Researcher: The target is the lactose-specific IIa component of the PTS system from Clostridium thermobutyricum: MEEVILNLMAHSGEAKSYAMEAINASKNNRFEKSEYLLQKANEELAYAQLSQSTLMQNEKNDSSLKISLLSVQAQDQLMTSMFLIDVAKELISLYLKIN

The starting binder is an antibody Fv, numbered sequentially along each chain: VH: QVQLVQSGSELKKPGASVKVSCKASEYTFRGLILNWVKQAPGQGFEWMGWIIPSQGEPTYAQGFTGRFVFSLDTSVSTAYLQISSLKAEDTATYYCANQQEHALAYWGQGTTVTVSS VL: DVVMTQTPPSLPVNPGEPASISCRSSQSLLNDRGKIDLHWYLQKPGQSPQLLIYKVSNRASGVPDRFSGSGSGTDFTLKISWVEAEDVGVYFCSQRLTRQRTFGGGTKLEIK

A model of the two together, with the target as the first chain:
């Protein structure tokens, strides 16, 4: 349980980090590097989503489980990482167009 | 642990289209990172790109950005590779593979597409 | 693209003897996170590939401990402590340093 939550948070954090690095690379006209970093962000997001699926399956199997503050924080990290990746895609597209 | 079952081999004429399917176990589909890989006869492998079922947007390798389309049908836990305007150079075995630890951990059995007149 | 060069292209070996396969990359595979995504696959005759070693030295599930991987930078090695008949096939290394995965040309391991 706790390991799954920690994995969810760790992969969400890496996804955010890669997304921000991808934006910075595009600001410096390194668009191939930016594309690679965005791919890495999406990979980390997929691993986080796998951890989320595991967490949701555990809650389904034990209907008496209460939502913990840590699990809510982990889900927030996942949602913010998804949003950041979407924004990163738009910003990178913008830098391509104005270059 | 994850099993990937691909559609059967196909014989096609130049200019035709083909759609290769890759069916995964239902319980793991959203957690997959499905890569497509080409192996021409007697040769090594070329990575074609991937599709992530939980995200839906495909990524194509350089050289596979035109006639090649990756798609999903999540209701049947199946990914597809469609190749349009088939050429003789498309003759190959095509694999779907699930990525784990950044490696291609589990591979389908392959689908051989033969393009001849 | 990162070019992966395997040697030897063919490796005949007696059963029970060791084997060593080399994989060399055109540039260092050490990424900005200090990790190396260098992997080894085996394609047995008439079969699809199977993962043997991931991230240089980690054995995939079900892979016997007679298989080991090592290396850093640009030079990587797959070792088989003693070869068995079931080890016959073509061995491939693969990397993901950039957006494009690339594969070595393969090493065909054969029993003498």
């Amino acid at each position: 349980m706790e390991e799954v939550i920690l994995n969810l948070m760790a992969h969400s954090g890496e996804a955010k980090s890669y997304a921000m690095e991808a934006i910075n690379a595009s600001k410096n006209n390194r668009f191939e590097k930016s594309e690679y970093l965005l791919q890495k962000a999406n990979e980390e997001l997929a691993y986080a989503q796998l951890s989320q699926s595991t967490l949701m399956q555990n809650e389904k199997n034990d209907s008496s489980l209460k939502i913990s503050l840590l699990s809510v924080q982990a889900q927030d990290q996942l949602m913010t990482s998804m949003f950041l990746i979407d924004v990163a895609k738009e910003l990178i597209s913008l830098y391509l167009k104005i270059n | 642990q994850v099993q990937l079952v691909q559609s059967g081999s196909e014989l096609k004429k130049p200019g035709a289209s083909v759609k290769v399917s890759c069916k995964a176990s239902e319980y793991t589909f959203r957690g997959l990172i499905l890569n497509w890989v080409k192996q021409a006869p007697g040769q090594g492998f070329e990575w074609m790109g991937w599709i992530i079922p939980s995200q839906g947007e495909p990524t194509y390798a350089q050289g596979f950005t035109g006639r090649f389309v990756f798609s999903l049908d999540t209701s049947v836990s199946t990914a597809y590779l469609q190749i349009s305007s088939l050429k003789a150079e498309d003759t190959a075995t095509y694999y779907c593979a699930n990525q784990q630890e950044h490696a291609l951990a589990y591979w389908g059995q392959g689908t051989t597409v033969t393009v001849s007149s | 693209d990162v070019v992966m060069t395997q040697t030897p292209p063919s490796l005949p070996v007696n059963p029970g003897e060791p084997a060593s396969i080399s994989c060399r990359s055109s540039q260092s595979l050490l990424n900005d996170r200090g990790k190396i995504d260098l992997h080894w696959y085996l394609q047995k005759p008439g079969q699809s590939p199977q993962l043997l070693i991931y991230k240089v030295s980690n054995r995939a599930s079900g892979v016997p401990d007679r298989f080991s991987g090592s290396g850093s930078g640009t030079d990587f090695t797959l070792k088989i402590s003693w070869v068995e008949a079931e080890d016959v096939g073509v061995y491939f290394c693969s990397q993901r340093l950039t957006r494009q995965r690339t594969f070595g040309g393969g090493t065909k391991l054969e029993i003498k």

How does it sit?

Modeller: All structures and outcomes here are computed predictions, not measurements. The Fv lies against the target's helices. Heavy-chain Trp50, Gln99 and His102 and light-chain Arg96 converge on target Glu43, while CDR-H2 covers the stretch from target Gln39 to Gln49. Light-chain Arg33 reaches target Glu14 and Glu21, and light-chain Asp37 pairs with target Lys40. This design is our first reference.

Researcher: Light-chain Leu97, in CDR-L3, hydrogen-bonds to target Tyr36 through its backbone. Would L97H strengthen the grip?

Modeller: Yes, it is predicted to, and this mutant becomes the reference. Histidine keeps the backbone bond, and light-chain Arg33 gains a hydrogen bond to target Tyr18. The local contacts don't explain the improvement.

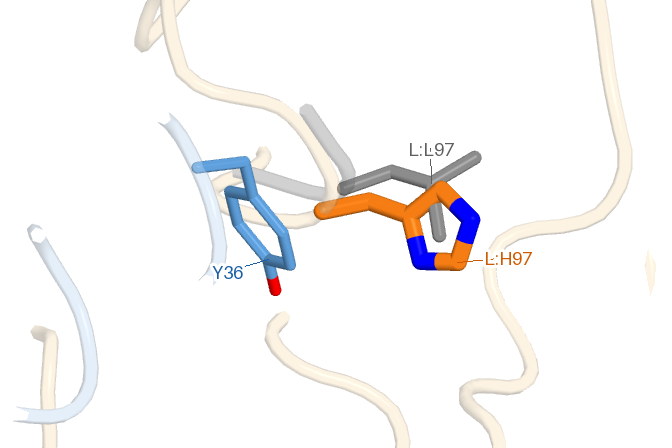
Light-chain L97H beside target Tyr36, with the old side chain gray, the new one orange and target residues blue. These views use one predicted model apiece and draw its polar contacts as dashes; only those that persist from model to model count as bonds in the text.

Researcher: Heavy-chain His102, in CDR-H3, now hydrogen-bonds to target Lys40 and Glu43. Light-chain Arg96, in CDR-L3, bonds to target Gln39 and forms a salt bridge with Glu43. With H102Y and R96Y together, is binding up, down or flat?

Modeller: Up, in the prediction, so both edits join the reference. Tyr102 rests against target Lys40, Glu43 and Tyr47, hydrogen-bonding to Glu44 and, through its backbone, Tyr47. Tyr96 bonds to target Gln39 and Glu43 and lies against the latter. Rings with polar tips seem to suit this patch, though neither edit can take sole credit.

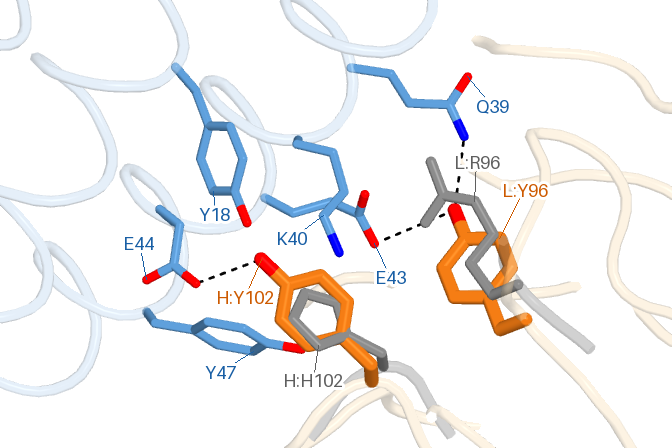
Heavy-chain H102Y and light-chain R96Y with target Gln39, Lys40, Glu43, Glu44 and Tyr47.

Researcher: How does light-chain Y96G, removing that ring from target Gln39 and Glu43, change affinity?

Modeller: It lowers predicted affinity. Glycine makes no lasting contact, and light-chain Asp37 loses its salt bridge to target Lys40. The tyrosine's packing and hydrogen bonds are probably missed.

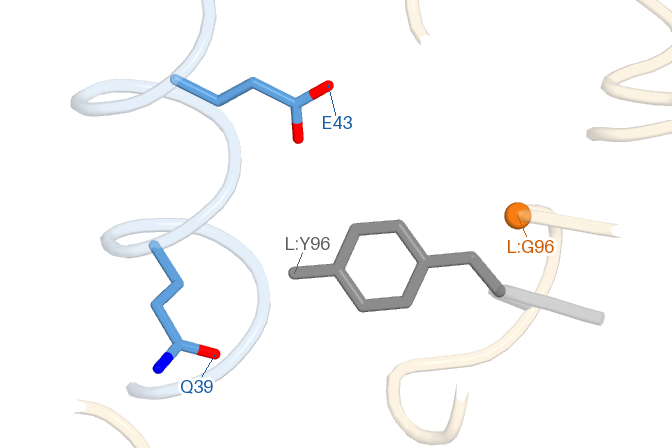
Light-chain Y96G with target Gln39 and Glu43.

Researcher: Light-chain Arg99, in CDR-L3, lies along target Glu35, Tyr36 and Gln39, pairing with Glu35 and hydrogen-bonding to Gln39. Does R99P weaken or strengthen binding?

Modeller: It weakens modelled binding sharply. Proline touches target Glu32, Glu35 and Tyr36 and bonds to Gln39 through its backbone, but the salt bridge goes, as does light-chain His97's bond to target Tyr36. This acidic patch probably prefers a positive charge, and proline may also distort the loop.

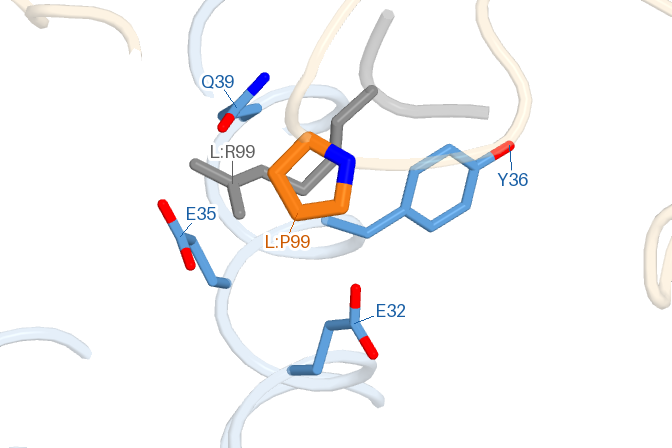
Light-chain R99P with target Glu32, Glu35, Tyr36 and Gln39.

Researcher: Heavy-chain Ser54, in CDR-H2, hydrogen-bonds to target Gln49, and light-chain Tyr96 to target Gln39 and Glu43. How would binding shift with S54I and Y96D?

Modeller: It would be expected to weaken. Ile54 leans on target Gln49, while Asp96 gives up the tyrosine's bonds and puts a negative charge near target Glu43. Repulsion is a plausible cause, but the two edits aren't separated.

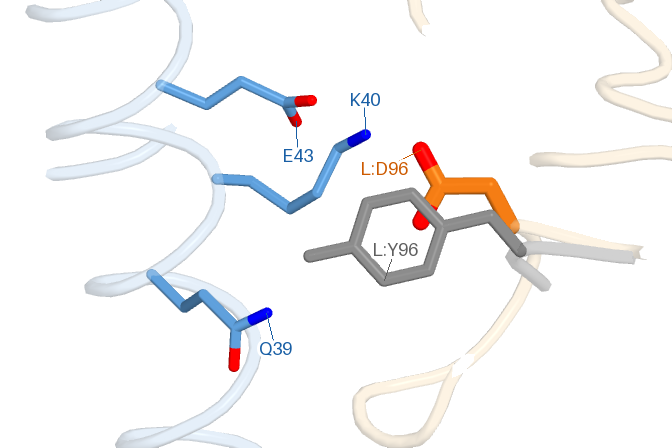
Light-chain Y96D with target Gln39, Lys40 and Glu43.

Researcher: Heavy-chain Trp50, in CDR-H2, covers target Gln39 and Glu43. Light-chain Arg33, in CDR-L1, pairs with target Glu14 and Glu21, bonds to Ser17 and touches Tyr18. Summarise the consequence of W50Y with R33L.

Modeller: Roughly unaltered predicted binding, so the reference stays. Leu33 keeps only target Tyr18, while Tyr50 touches and hydrogen-bonds to target Glu43. A gain at one site may offset a loss at the other.

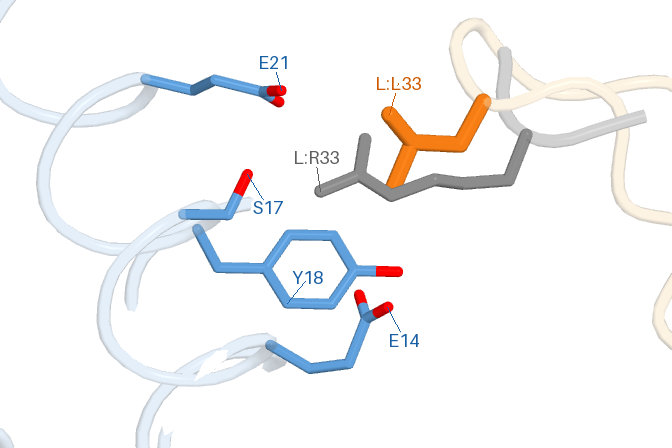
Light-chain R33L with target Glu14, Ser17, Tyr18 and Glu21.

Researcher: Heavy-chain Tyr102 sits among target Lys40, Glu43 and Tyr47 and bonds to Glu44. Would Y102F strengthen the grip?

Modeller: No, the modelled grip weakens. Phenylalanine keeps the packing and the backbone bond to target Tyr47 but loses the hydrogen bond to Glu44, which suggests that the hydroxyl matters.

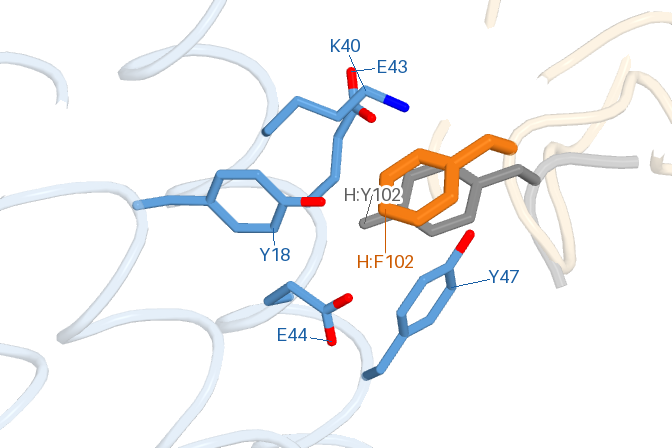
Heavy-chain Y102F with target Lys40, Glu43, Glu44 and Tyr47.

Researcher: Heavy-chain S54A removes the hydroxyl that bonds to target Gln49. Up, down or flat?

Modeller: Predicted binding goes up, and this mutant becomes the reference. Alanine nestles against target Gln49. Heavy-chain Tyr27 moves from target Gln57 to Leu50, and heavy-chain Thr28 and Gln55 pick up target Ser53 and Leu45, respectively. A small nonpolar side chain may let these loops settle better.

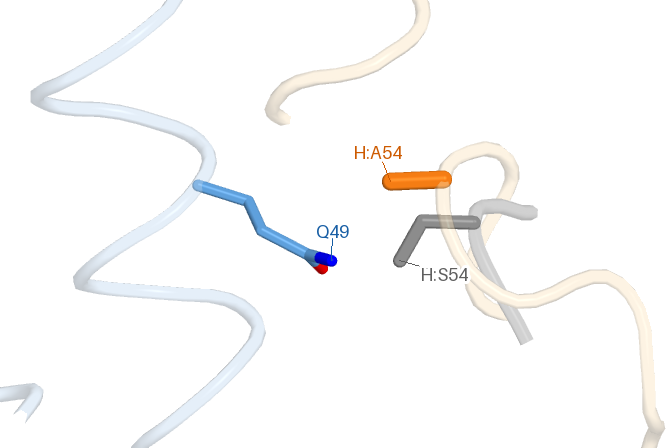
Heavy-chain S54A with target Gln49.

Researcher: Light-chain Arg33 still engages target Glu14, Ser17, Tyr18 and Glu21. How does R33L alone change affinity?

Modeller: It lowers computed affinity greatly. Leucine touches target Ser17 and Tyr18 but cannot form the salt bridges, and light-chain Lys35 pairing with target Glu14 apparently doesn't compensate. The earlier neutral result may reflect help from heavy-chain W50Y, although that mutant also had serine at heavy-chain position 54.

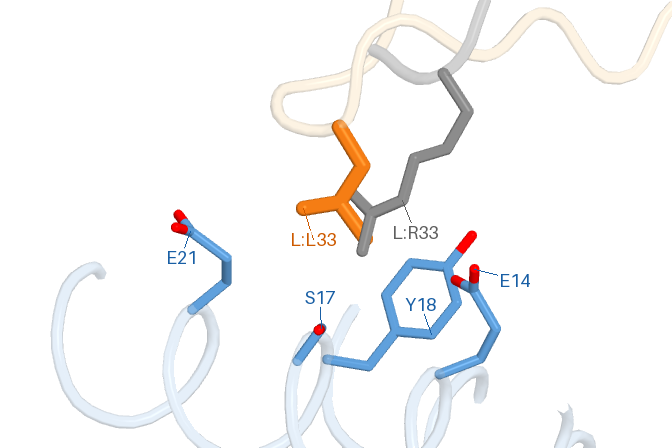
Light-chain R33L with target Glu14, Ser17, Tyr18 and Glu21.

Researcher: Heavy-chain Glu101, in CDR-H3, bonds through its backbone to target Tyr47, and light-chain Tyr96 holds target Gln39 and Glu43. Does E101Y with Y96P weaken or strengthen binding?

Modeller: It weakens it in the prediction. Tyr101 only grazes target Tyr47, and Pro96 has no stable contact. That fits the earlier cost of removing Tyr96, though E101Y may contribute.

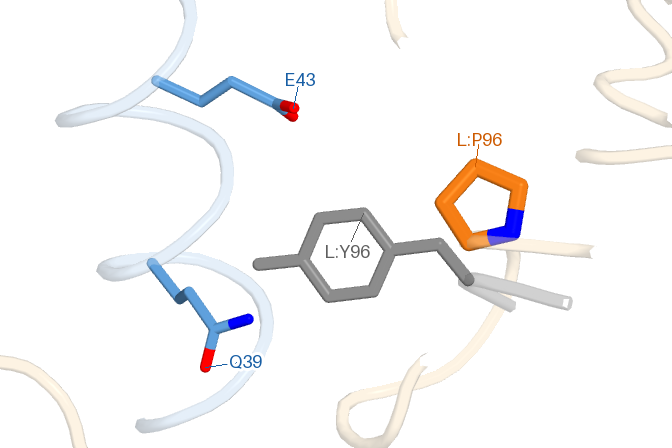
Light-chain Y96P with target Gln39 and Glu43.

Researcher: Heavy-chain Ile52, in CDR-H2, rests on target Ala46, while light-chain Arg33 bridges target Glu14 and Glu21. How would binding shift with I52H and R33T?

Modeller: It would be expected to weaken markedly. His52 still meets target Ala46, but Thr33 has no steady hold on the target. The lost salt bridges are the likelier cause, without clearing I52H.

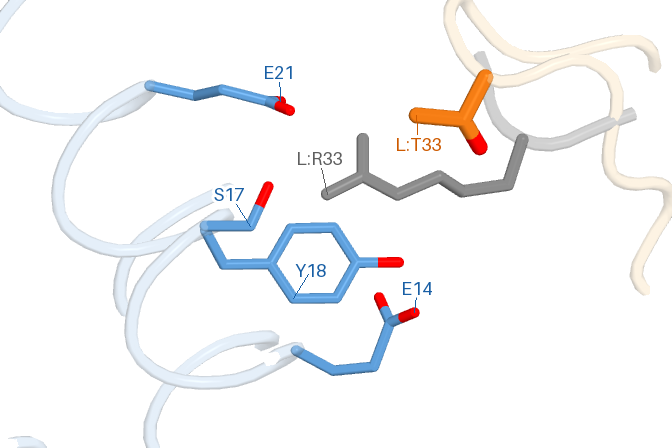
Light-chain R33T with target Glu14, Ser17, Tyr18 and Glu21.

Researcher: Light-chain R33I replaces that same bridging arginine, and light-chain H97Y replaces a histidine that now just brushes target Tyr36. Summarise their joint consequence.

Modeller: Much reduced predicted binding. Ile33 retains only target Tyr18, and Tyr97 scarcely reaches target Tyr36. Losing the charge again looks costly, though H97Y's share is unknown.

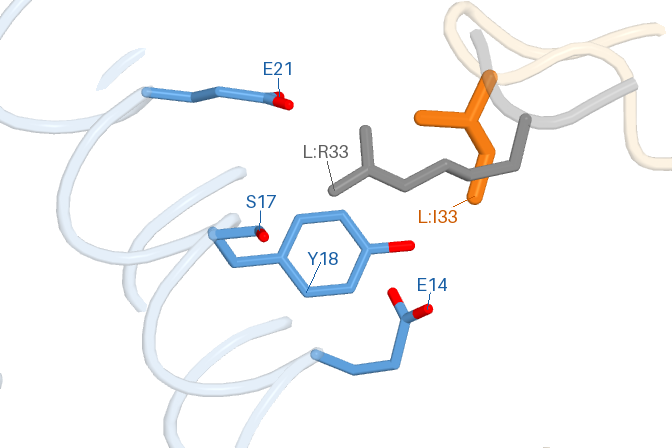
Light-chain R33I with target Glu14, Ser17, Tyr18 and Glu21.

Researcher: Heavy-chain Gln100, in CDR-H3, makes only glancing contact with target Tyr47. Would Q100E strengthen the grip?

Modeller: No, the predicted grip weakens. Glutamate's contact is just as marginal, while heavy-chain Thr28 and Gln55 lose target Ser53 and Leu45. Nothing at the edited position clearly explains this.

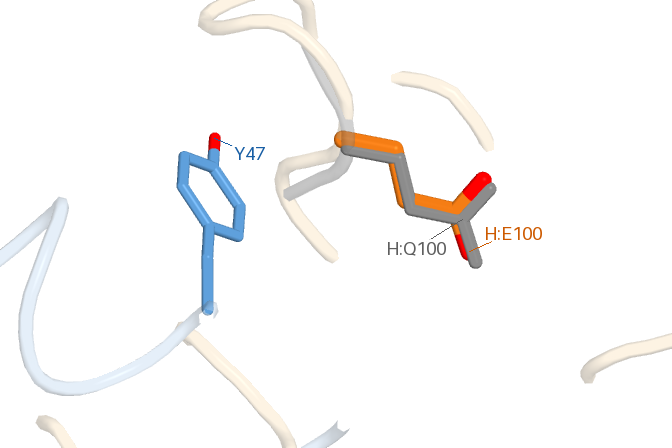
Heavy-chain Q100E with target Tyr47.

Researcher: Heavy-chain Ala54 sits against target Gln49. Is A54E up, down or flat?

Modeller: Down, as modelled. Glutamate still touches target Gln49, but the contacts with target Leu45, Leu50 and Ser53 that arrived with alanine disappear. Its size or charge may unsettle the loops.

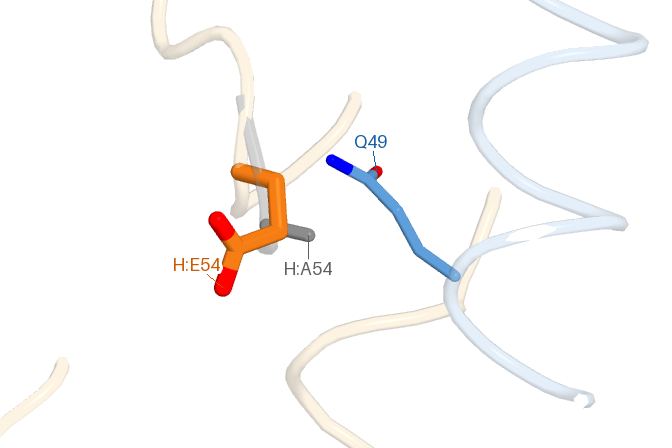
Heavy-chain A54E with target Gln49.

Researcher: Heavy-chain Gln55, in CDR-H2, touches target Leu45 and hydrogen-bonds to Gln49 and the backbone of Asn42. How does Q55E change affinity?

Modeller: It is predicted to lower it. Glutamate touches target Asn42 and gains a salt bridge to target Lys89, but loses the hydrogen bonds. The site probably needs the amide's hydrogen-bond donor, which glutamate lacks.

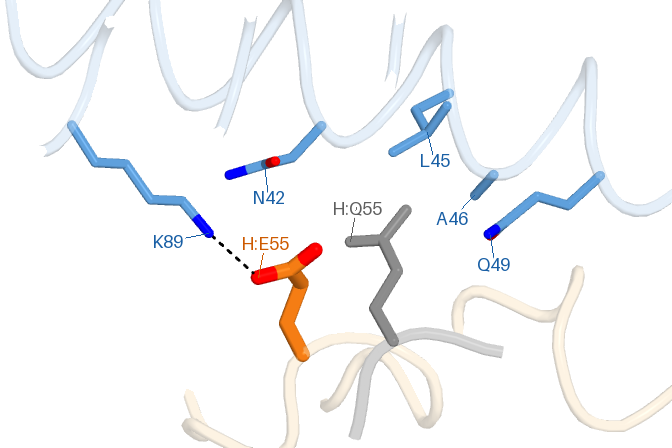
Heavy-chain Q55E with target Asn42, Leu45, Gln49 and Lys89.

Researcher: Light-chain His97 and Thr98, in CDR-L3, both skim target Tyr36. Does H97I with T98N weaken or strengthen binding?

Modeller: It weakens computed binding severely. Ile97 has no persistent contact, Asn98 stays marginal, and the heavy chain loses some packing on target Ala46, Leu50 and Ser53. The small local changes don't account for so large a drop; loop shape may be involved.

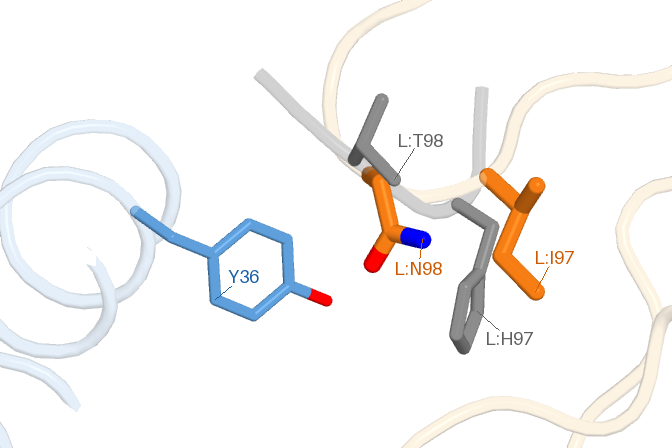
Light-chain H97I and T98N with target Tyr36.

Researcher: Which design comes out best overall?

Modeller: The one carrying heavy-chain S54A and H102Y with light-chain R96Y and L97H. It is predicted to bind far better than the start, with a confidently modelled interface: VH: QVQLVQSGSELKKPGASVKVSCKASEYTFRGLILNWVKQAPGQGFEWMGWIIPAQGEPTYAQGFTGRFVFSLDTSVSTAYLQISSLKAEDTATYYCANQQEYALAYWGQGTTVTVSS VL: DVVMTQTPPSLPVNPGEPASISCRSSQSLLNDRGKIDLHWYLQKPGQSPQLLIYKVSNRASGVPDRFSGSGSGTDFTLKISWVEAEDVGVYFCSQYHTRQRTFGGGTKLEIK

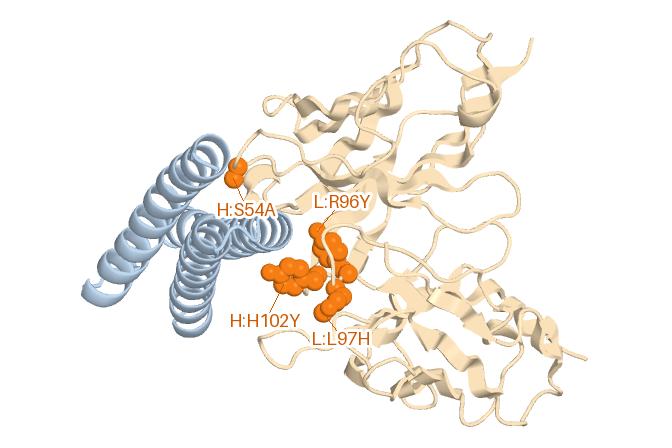
The final complex, with the target pale blue, the binder pale orange and side chains that differ from the start as orange spheres.

Researcher: What does this target want from a binder?

Modeller: The predictions favor tyrosines at heavy-chain 102 and light-chain 96, which combine packing with hydrogen bonds around target Gln39, Glu43 and Glu44. They favor arginines at light-chain 33, facing target Glu14 and Glu21, and at light-chain 99, facing target Glu32 and Glu35. Near target Gln49, they prefer a small alanine at heavy-chain 54 and a neutral amide at heavy-chain 55. Histidine is favored at light-chain 97 despite its scant contact.

They argue against stripping the ring from light-chain Tyr96 or the hydroxyl from heavy-chain Tyr102, against proline at light-chain 99, and against glutamate at heavy-chain 54, 55 or 100. Uncharged replacements for light-chain Arg33 are also best avoided, since the only such mutant to hold its predicted binding carries heavy-chain W50Y as well.